A binding site made of an exposed helix and its neighbouring loops poses a problem of competition with water. Its carboxylates and arginines are already well solvated, and its alanines offer only small patches of nonpolar surface, so an incoming protein must replace the water it displaces with something at least as good. Here the site belonged to an SDR family oxidoreductase, and the binder was a nanobody of 114 residues.

Target sequence: MTGSTGRVAIITGSESGIGRAIAVALAEQGCDVGITWYRDEAAGQATAEEVRSLGRRAEVRHLDLTRLPQAADVVDELAESLGGVDVLVNDAGTGHVTPLLDLDLATWRTVLATDLDGAFLCLQRAARRMVAAGRGGRIVNITSVHEHQPRVGAAAYCAAKGGLGLLTRVAAIELAEHGITVNAVAPGEIATPMTGQEDEDPTGPGHERPGVPLRRPGDAREVAAVVAFLASAAAGYVTGASWAVDGGMLQMGPMAGSHLDSDDWRRP

Starting nanobody: QVQLQESGGGLVQAGGSLRLSCAASGSLSSFRAVGWYRQAPGKQREFVAISVKERASYAGSVKGRFTISRDNAKNTVYLQMNSLEPEDTAVYYCNVTTDDKTYWGQGTQVTVSA

Co-folded model of the target and the binder:
Amino acid sequence: MTGSTGRVAIITGSESGIGRAIAVALAEQGCDVGITWYRDEAAGQATAEEVRSLGRRAEVRHLDLTRLPQAADVVDELAESLGGVDVLVNDAGTGHVTPLLDLDLATWRTVLATDLDGAFLCLQRAARRMVAAGRGGRIVNITSVHEHQPRVGAAAYCAAKGGLGLLTRVAAIELAEHGITVNAVAPGEIATPMTGQEDEDPTGPGHERPGVPLRRPGDAREVAAVVAFLASAAAGYVTGASWAVDGGMLQMGPMAGSHLDSDDWRRP
Amino acid sequence: QVQLQESGGGLVQAGGSLRLSCAASGSLSSFRAVGWYRQAPGKQREFVAISVKERASYAGSVKGRFTISRDNAKNTVYLQMNSLEPEDTAVYYCNVTTDDKTYWGQGTQVTVSA
Repeated sequence: MTGSTGRVAIITGSESGIGRAIAVALAEQGCDVGITWYRDEAAGQATAEEVRSLGRRAEVRHLDLTRLPQAADVVDELAESLGGVDVLVNDAGTGHVTPLLDLDLATWRTVLATDLDGAFLCLQRAARRMVAAGRGGRIVNITSVHEHQPRVGAAAYCAAKGGLGLLTRVAAIELAEHGITVNAVAPGEIATPMTGQEDEDPTGPGHERPGVPLRRPGDAREVAAVVAFLASAAAGYVTGASWAVDGGMLQMGPMAGSHLDSDDWRRP
Repeated sequence: QVQLQESGGGLVQAGGSLRLSCAASGSLSSFRAVGWYRQAPGKQREFVAISVKERASYAGSVKGRFTISRDNAKNTVYLQMNSLEPEDTAVYYCNVTTDDKTYWGQGTQVTVSA
């Protein structure tokens, strides 16, 4: 048996974090993987070698979503190198925290370009190839709990992720006739690597998380497991969904606690 | 924080060999990846080699001529460079990658004369 017997997955923003975990998870499912990096090429190459250690092919490209529309050519380049695209995961993005009254238009546009316009263009490029290939496809947009709920100081980010949520639903309807599913995964708080901190256990004492019912941050691999399911053949009836991976965070509000013995929910 | 120090650079004639060493201040086995990059005069830094666990990959221009290896007991990464050509002239940088950070050495000069 020669040629590609596995699917091809492209994950934007896969040098580290959630994107890296997704790349590894899809390689474990037998995908050859297209990897992108923005700031840290060595990290992108590390993800690629992790994929290769699982017996799959990996290709690496630079992706700067502030250089649209040309940056989306990366999808075509990776697809040509790997022999197609069966799965696209849009994970590249950026955030910015600034009070609404201080947010300038340039910053607003940069966040929207990166987190919304870039995802749209990458989705369109991948979808065109999937349609032409006639084998269906899977598209997963990594959003955020802030697709669904606001955060003080995150106006542009929330606008971009909310927009990406509805774009997901539009694409799901339009691409269904081609056997392509389009879904969002909305992570909550996901653990970041420790960097010079004295506290080595993010789930230990002193790291209370009253807004997270499971009382801990998630692991990037927990998000990746959900993405891998949505990318699989078994998920073929799931389209247009937004699945939170948030430890219950989206279900919290002042009334969820119902004991009303403090105003902690009112403070950031 | 990880400190890296390269050594073993120098002047060599075309066709010759050099072995670069990179001493790490931390435990080499704890890193996600180790690697080498190079920067020729007037050019951008470019990928040379990477190692993850017991696997390695190389830039096409050096494949078959260069070998990355490591000695975890000595916390040292090596780059064996054979069949050197003038185009290999560059400052060579060692790096190690943790989950979301890459640390770089100061570089060592390799000069290949015709």

Residues are numbered sequentially along each chain, without an antibody numbering scheme. All structures and changes in binding were computed, and none was checked by experiment.

In the starting model, the nanobody lay along the target helix running from E41 to S53. Its CDR2 faced the end bearing E49, its CDR1 the middle, and its CDR3 the end bearing A42 and the loop around P193, while framework residues Y37 and F47 rested against the target's A42 and Q45, respectively. Each mutant was made from the incumbent, the best design so far, and compared with it.

The first mutant carried R32K in CDR1, which our model suggested would severely hinder recognition of the target. The binder's R32 had formed a salt bridge with the target's E50 and hydrogen bonds to T47 and the backbone of E15 and A43, despite lying near the like-charged R20. With lysine, the complex could not be modelled reliably. Lysine preserves the charge, so the likely loss was the flat guanidinium group, which can donate hydrogen bonds in several directions at once. The starting design remained the incumbent.

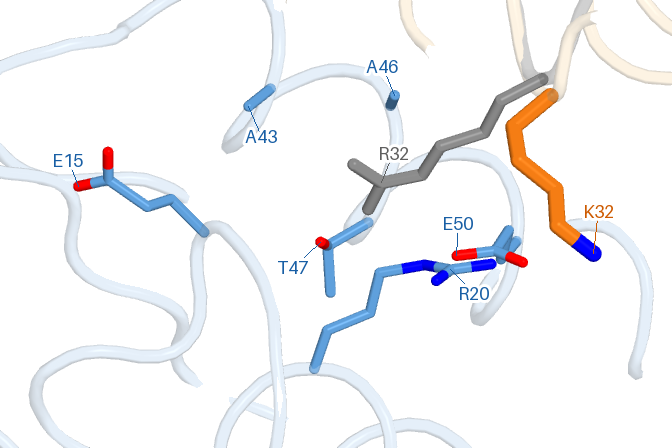
R32K, with the old side chain in gray, the new one in orange and target residues, including E15, R20, A43, T47 and E50, in blue. These views use one predicted model apiece and draw its polar contacts as dashes; some don't hold up in repeat predictions, and the text doesn't count them.

The next mutant combined V52T in CDR2 with T97I and T102N in CDR3. As far as predicted binding went, the combination was highly detrimental, and it was discarded. T52 still lay against the target's E49, and I97 touched A42 instead of A43. N102 kept the hydrogen bond to D40 but lost the threonine's contact with A42. These modest shifts did not account for so large a loss, and no single substitution could be blamed.

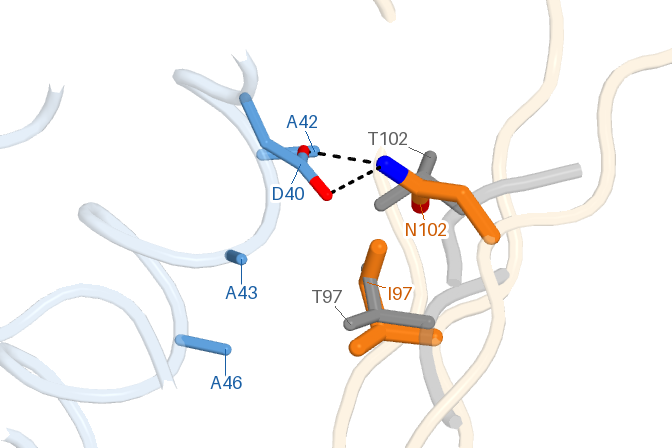
T102N and T97I beside the target's D40, A42, A43 and A46.

S30R in CDR1 was then tested with N95L and D100S in CDR3, and the set was computed to be a gain for binding. Where serine had made no lasting contact, R30 formed a salt bridge with the target's E198. L95 settled against A42, which asparagine had only grazed, while S100 drew back from P193. Adding a positive charge and removing a negative one plausibly suited this acidic surface, although the contributions could not be separated and the binder's R55 lost its salt bridge to E49. This mutant became the incumbent.

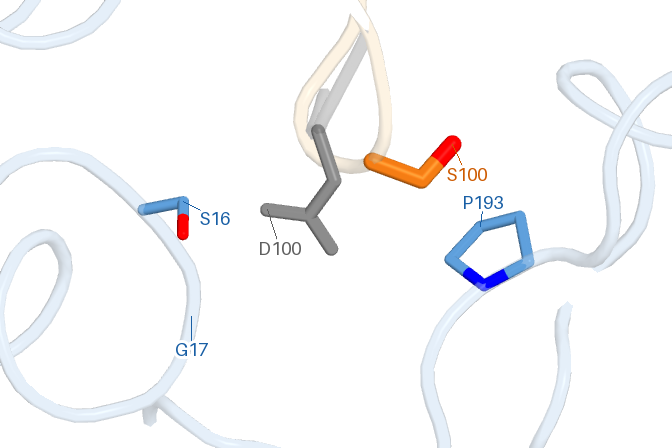
D100S near the target's S16, G17 and P193.

With T97V added, affinity was predicted to rise. The binder's T97 had touched only A42 in the incumbent, whereas valine reached A42, A43 and A46. The side chains are nearly the same shape, so replacing a hydroxyl with a methyl group probably gave these alanines a better nonpolar partner. Nearby, the binder's S100 gained a hydrogen bond to E198 and K101 met T195, while R30 lost its salt bridge. V97 was carried forward.

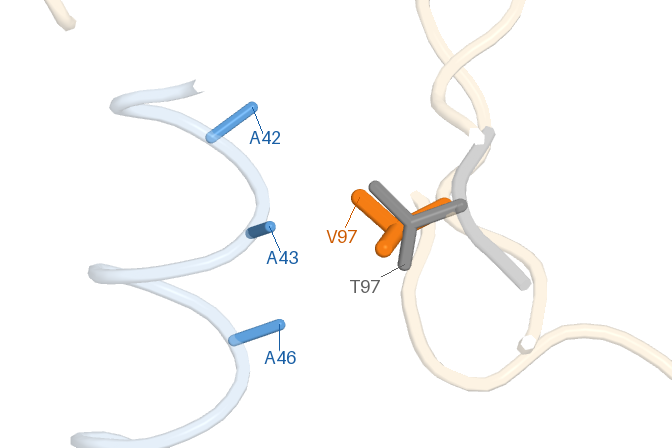
T97V against the target's A42, A43 and A46.

The following mutant carried S100R, which the model suggested would not appreciably affect recognition. Arginine gave up the serine's hydrogen bond to the target's E198, bonded instead to the backbone of T192 and P193, and lay against T192 and M194. Other contacts along this loop were both made and broken. One set of interactions had apparently been traded for another of similar worth, and the incumbent kept its serine.

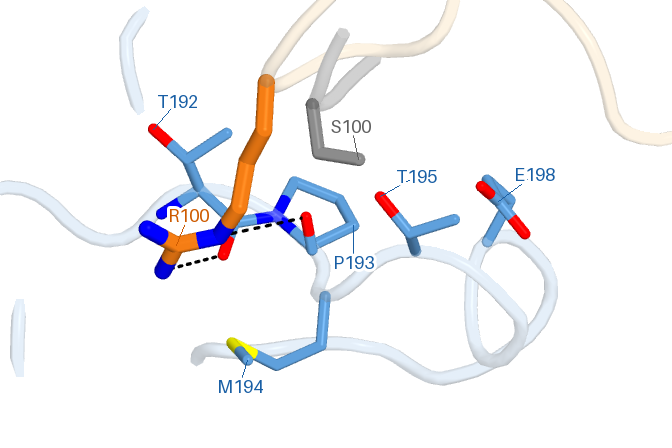
S100R beside the target loop from T192 to T195, together with E198.

V34M, R55S, A56K and the reversion L95N came next. For binding the target, they were predicted to be beneficial as a group. In CDR2, R55 had been touching only the target's S53, whereas serine kept that contact and hydrogen-bonded to E49. K56 also bonded to E49, through its backbone, where alanine had scarcely reached. Position 34 made no stable contact with either side chain, and N95 eased away from A42. The closer fit around E49 was a plausible, though unisolated, source of the gain. All four substitutions passed into the new incumbent.

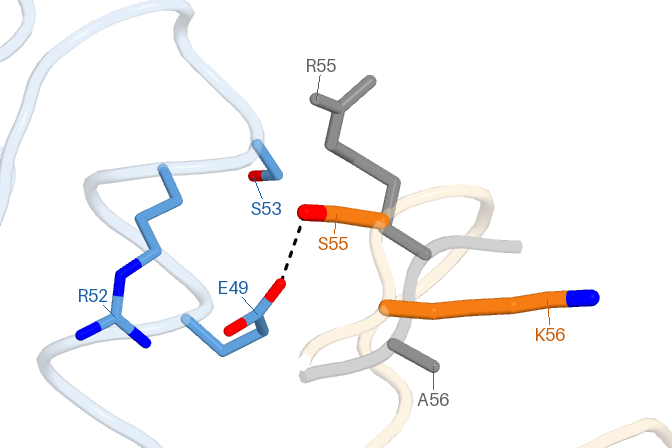
R55S and A56K near the target's E49, R52 and S53.

Another mutant joined S55R and K56S to V97T and S100D, and the calculation read this as a heavy loss for binding. R55 formed a salt bridge with the target's E49, but the backbone hydrogen bond from position 56 disappeared. T97 lost touch with A42, and neither D100 nor the binder's Y103 retained a hydrogen bond to E198. Whichever change mattered most, a new salt bridge was not enough to compensate, and the incumbent stood.

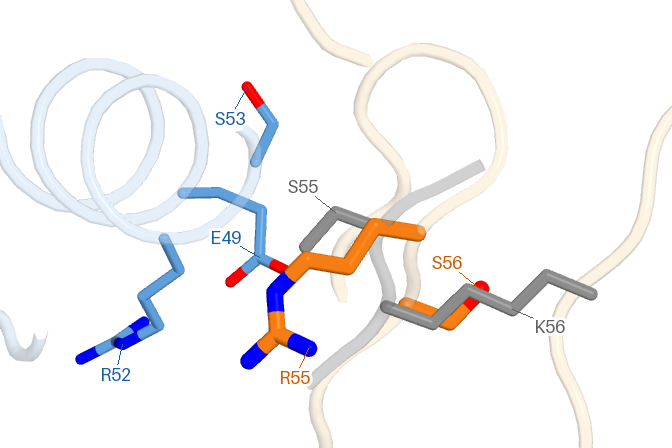
S55R and K56S facing the target's E49, R52 and S53.

Were the binder to carry D99E in CDR3, its affinity was expected to hold steady. Like aspartate, glutamate formed a salt bridge with the target's R20 and rested against P193, although the binder's Y103 lost its bond to E198. The ion pair seemed able to accommodate an extra methylene group. D99 was retained.

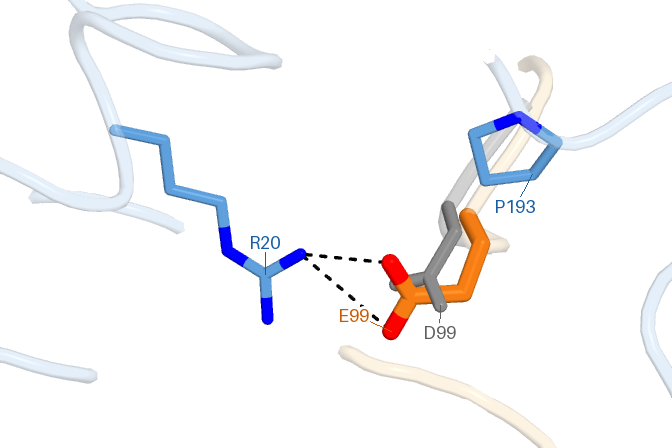
D99E with the target's R20 and P193.

Our model suggested that N95V would leave recognition essentially unchanged. Both side chains only brushed the target's A42, and the binder's T102 and W104 lost their contacts with that alanine at no evident cost. Position 95 appeared too peripheral for this change in polarity to matter, and asparagine stayed.

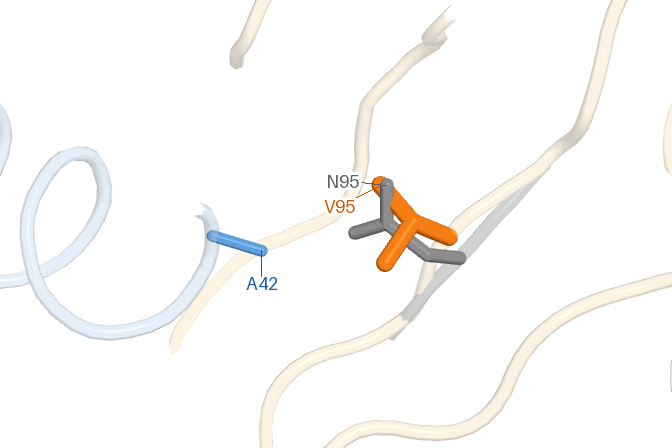
N95V near the target's A42.

R32L, V52K and K101L were introduced together and, in terms of computed binding, were strongly detrimental. No dependable arrangement of the complex emerged, so the new contacts were unknown. In the incumbent, V52 had rested against the target's E49 and E50, and K101 against T195. Leucine could supply none of the polar bonds of R32, which made it the natural suspect given R32K, although the other substitutions may have contributed. None was kept.

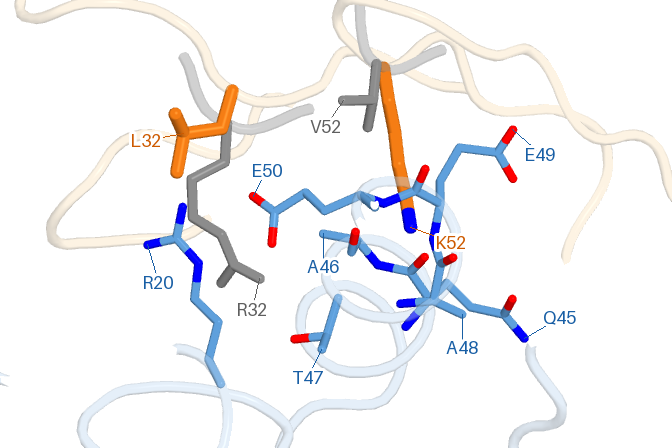
R32L and V52K laid onto the incumbent's pose, near target residues including R20, T47, E49 and E50.

A mutant bearing M34V, S55R, V97N and S100D was predicted to be a large loss for binding, and was set aside. Position 34 still had no stable contact. R55 again paired with the target's E49, and again the backbone bond from position 56 vanished. Of the alanines, polar N97 touched only A43, while D100 lost its hold on P193, M194 and E198. Repulsion between D100 and the target's E198 could have contributed, as could poorer cover of the alanines.

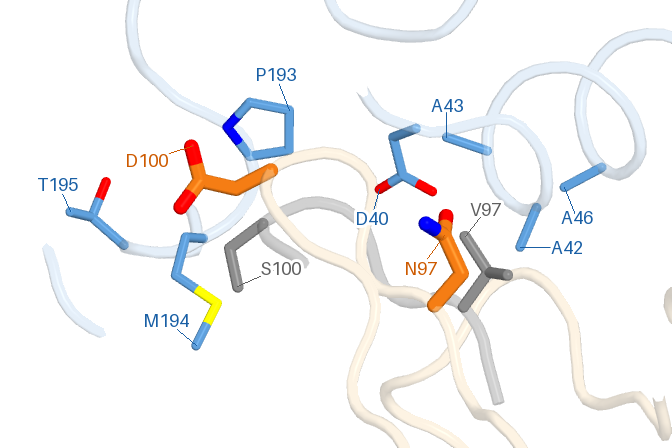
S100D and V97N, with the target's D40, A42, A43, A46 and P193 to T195.

With I50V in CDR2, the modelled affinity stayed about level. The shorter side chain lost the target's A46 but kept Q45 and E49, and the binder's Y37 regained a hydrogen bond to the backbone of A42. The extra carbon of isoleucine seemed dispensable, but removing it offered no advantage, so I50 remained.

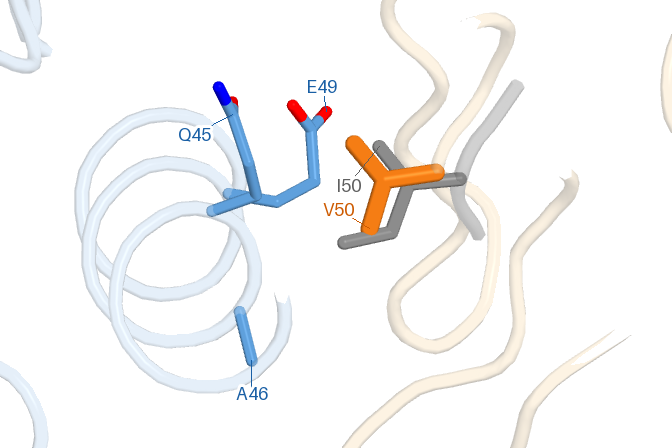
I50V against the target's Q45, A46 and E49.

The model suggested that K56P would greatly hinder recognition. The backbone hydrogen bond to the target's E49 was lost, and the neighbouring S55 no longer nestled against that glutamate. Proline has no amide hydrogen to donate and restricts backbone geometry, either of which could explain the result. The incumbent kept K56.

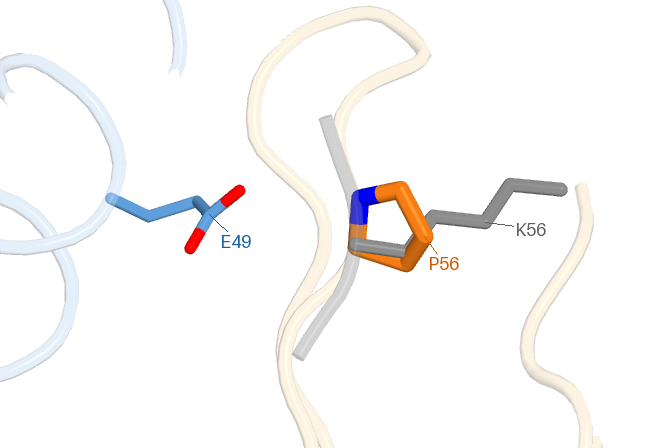
K56P beside the target's E49.

R32T, A33S, S57A and D99Y were combined in a mutant that, as far as predicted binding went, was severely detrimental. The substitutions removed the polar network of R32, the hydroxyl by which S57 bonded to the target's E49, and the charge that paired D99 with R20. They also put a polar group where A33 had met A46. The binder could not be placed with confidence, consistent with the other replacements of R32, though the blame could not be apportioned. The incumbent was unchanged.

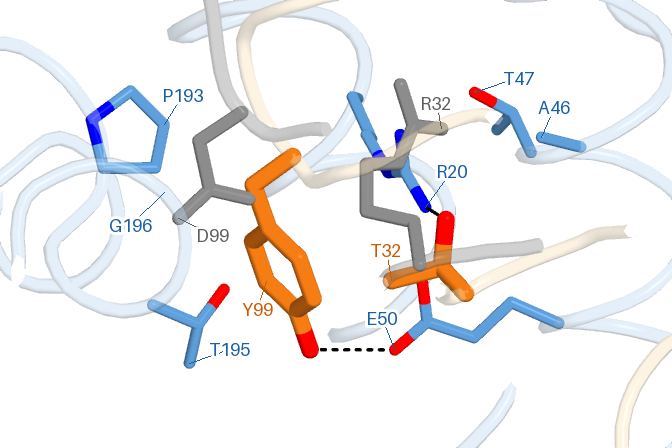
R32T and D99Y with target residues including R20, T47, E50 and P193.

The best design overall was therefore the sixth mutant, which differed from the start by S30R, V34M, R55S, A56K, T97V and D100S. It was predicted to bind far better than the starting nanobody, with a confidently modelled interface.

Final nanobody: QVQLQESGGGLVQAGGSLRLSCAASGSLSRFRAMGWYRQAPGKQREFVAISVKESKSYAGSVKGRFTISRDNAKNTVYLQMNSLEPEDTAVYYCNVVTDSKTYWGQGTQVTVSA

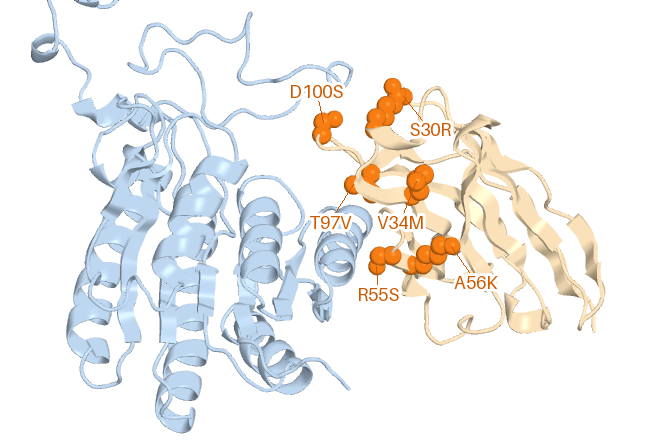
The whole final complex, with the target in pale blue, the binder in pale orange and the side chains that differ from the start as orange spheres.

For this target, the predictions favored arginine at binder position 32, bonded to E50, T47 and nearby backbone, and a small nonpolar side chain, valine, at 97 over A42, A43 and A46. They favored surrounding the target's E49 with hydrogen bonds from serines at 55 and 57 and the backbone of 56. Either acidic residue served at 99 opposite R20, as did serine or arginine at 100, isoleucine or valine at 50, and asparagine or valine at 95. The clearest things to avoid were replacing R32, even with lysine, and putting proline at 56. On evidence from combined substitutions only, the predictions also disfavored restoring arginine at 55 and aspartate at 100 alongside a polar residue at 97.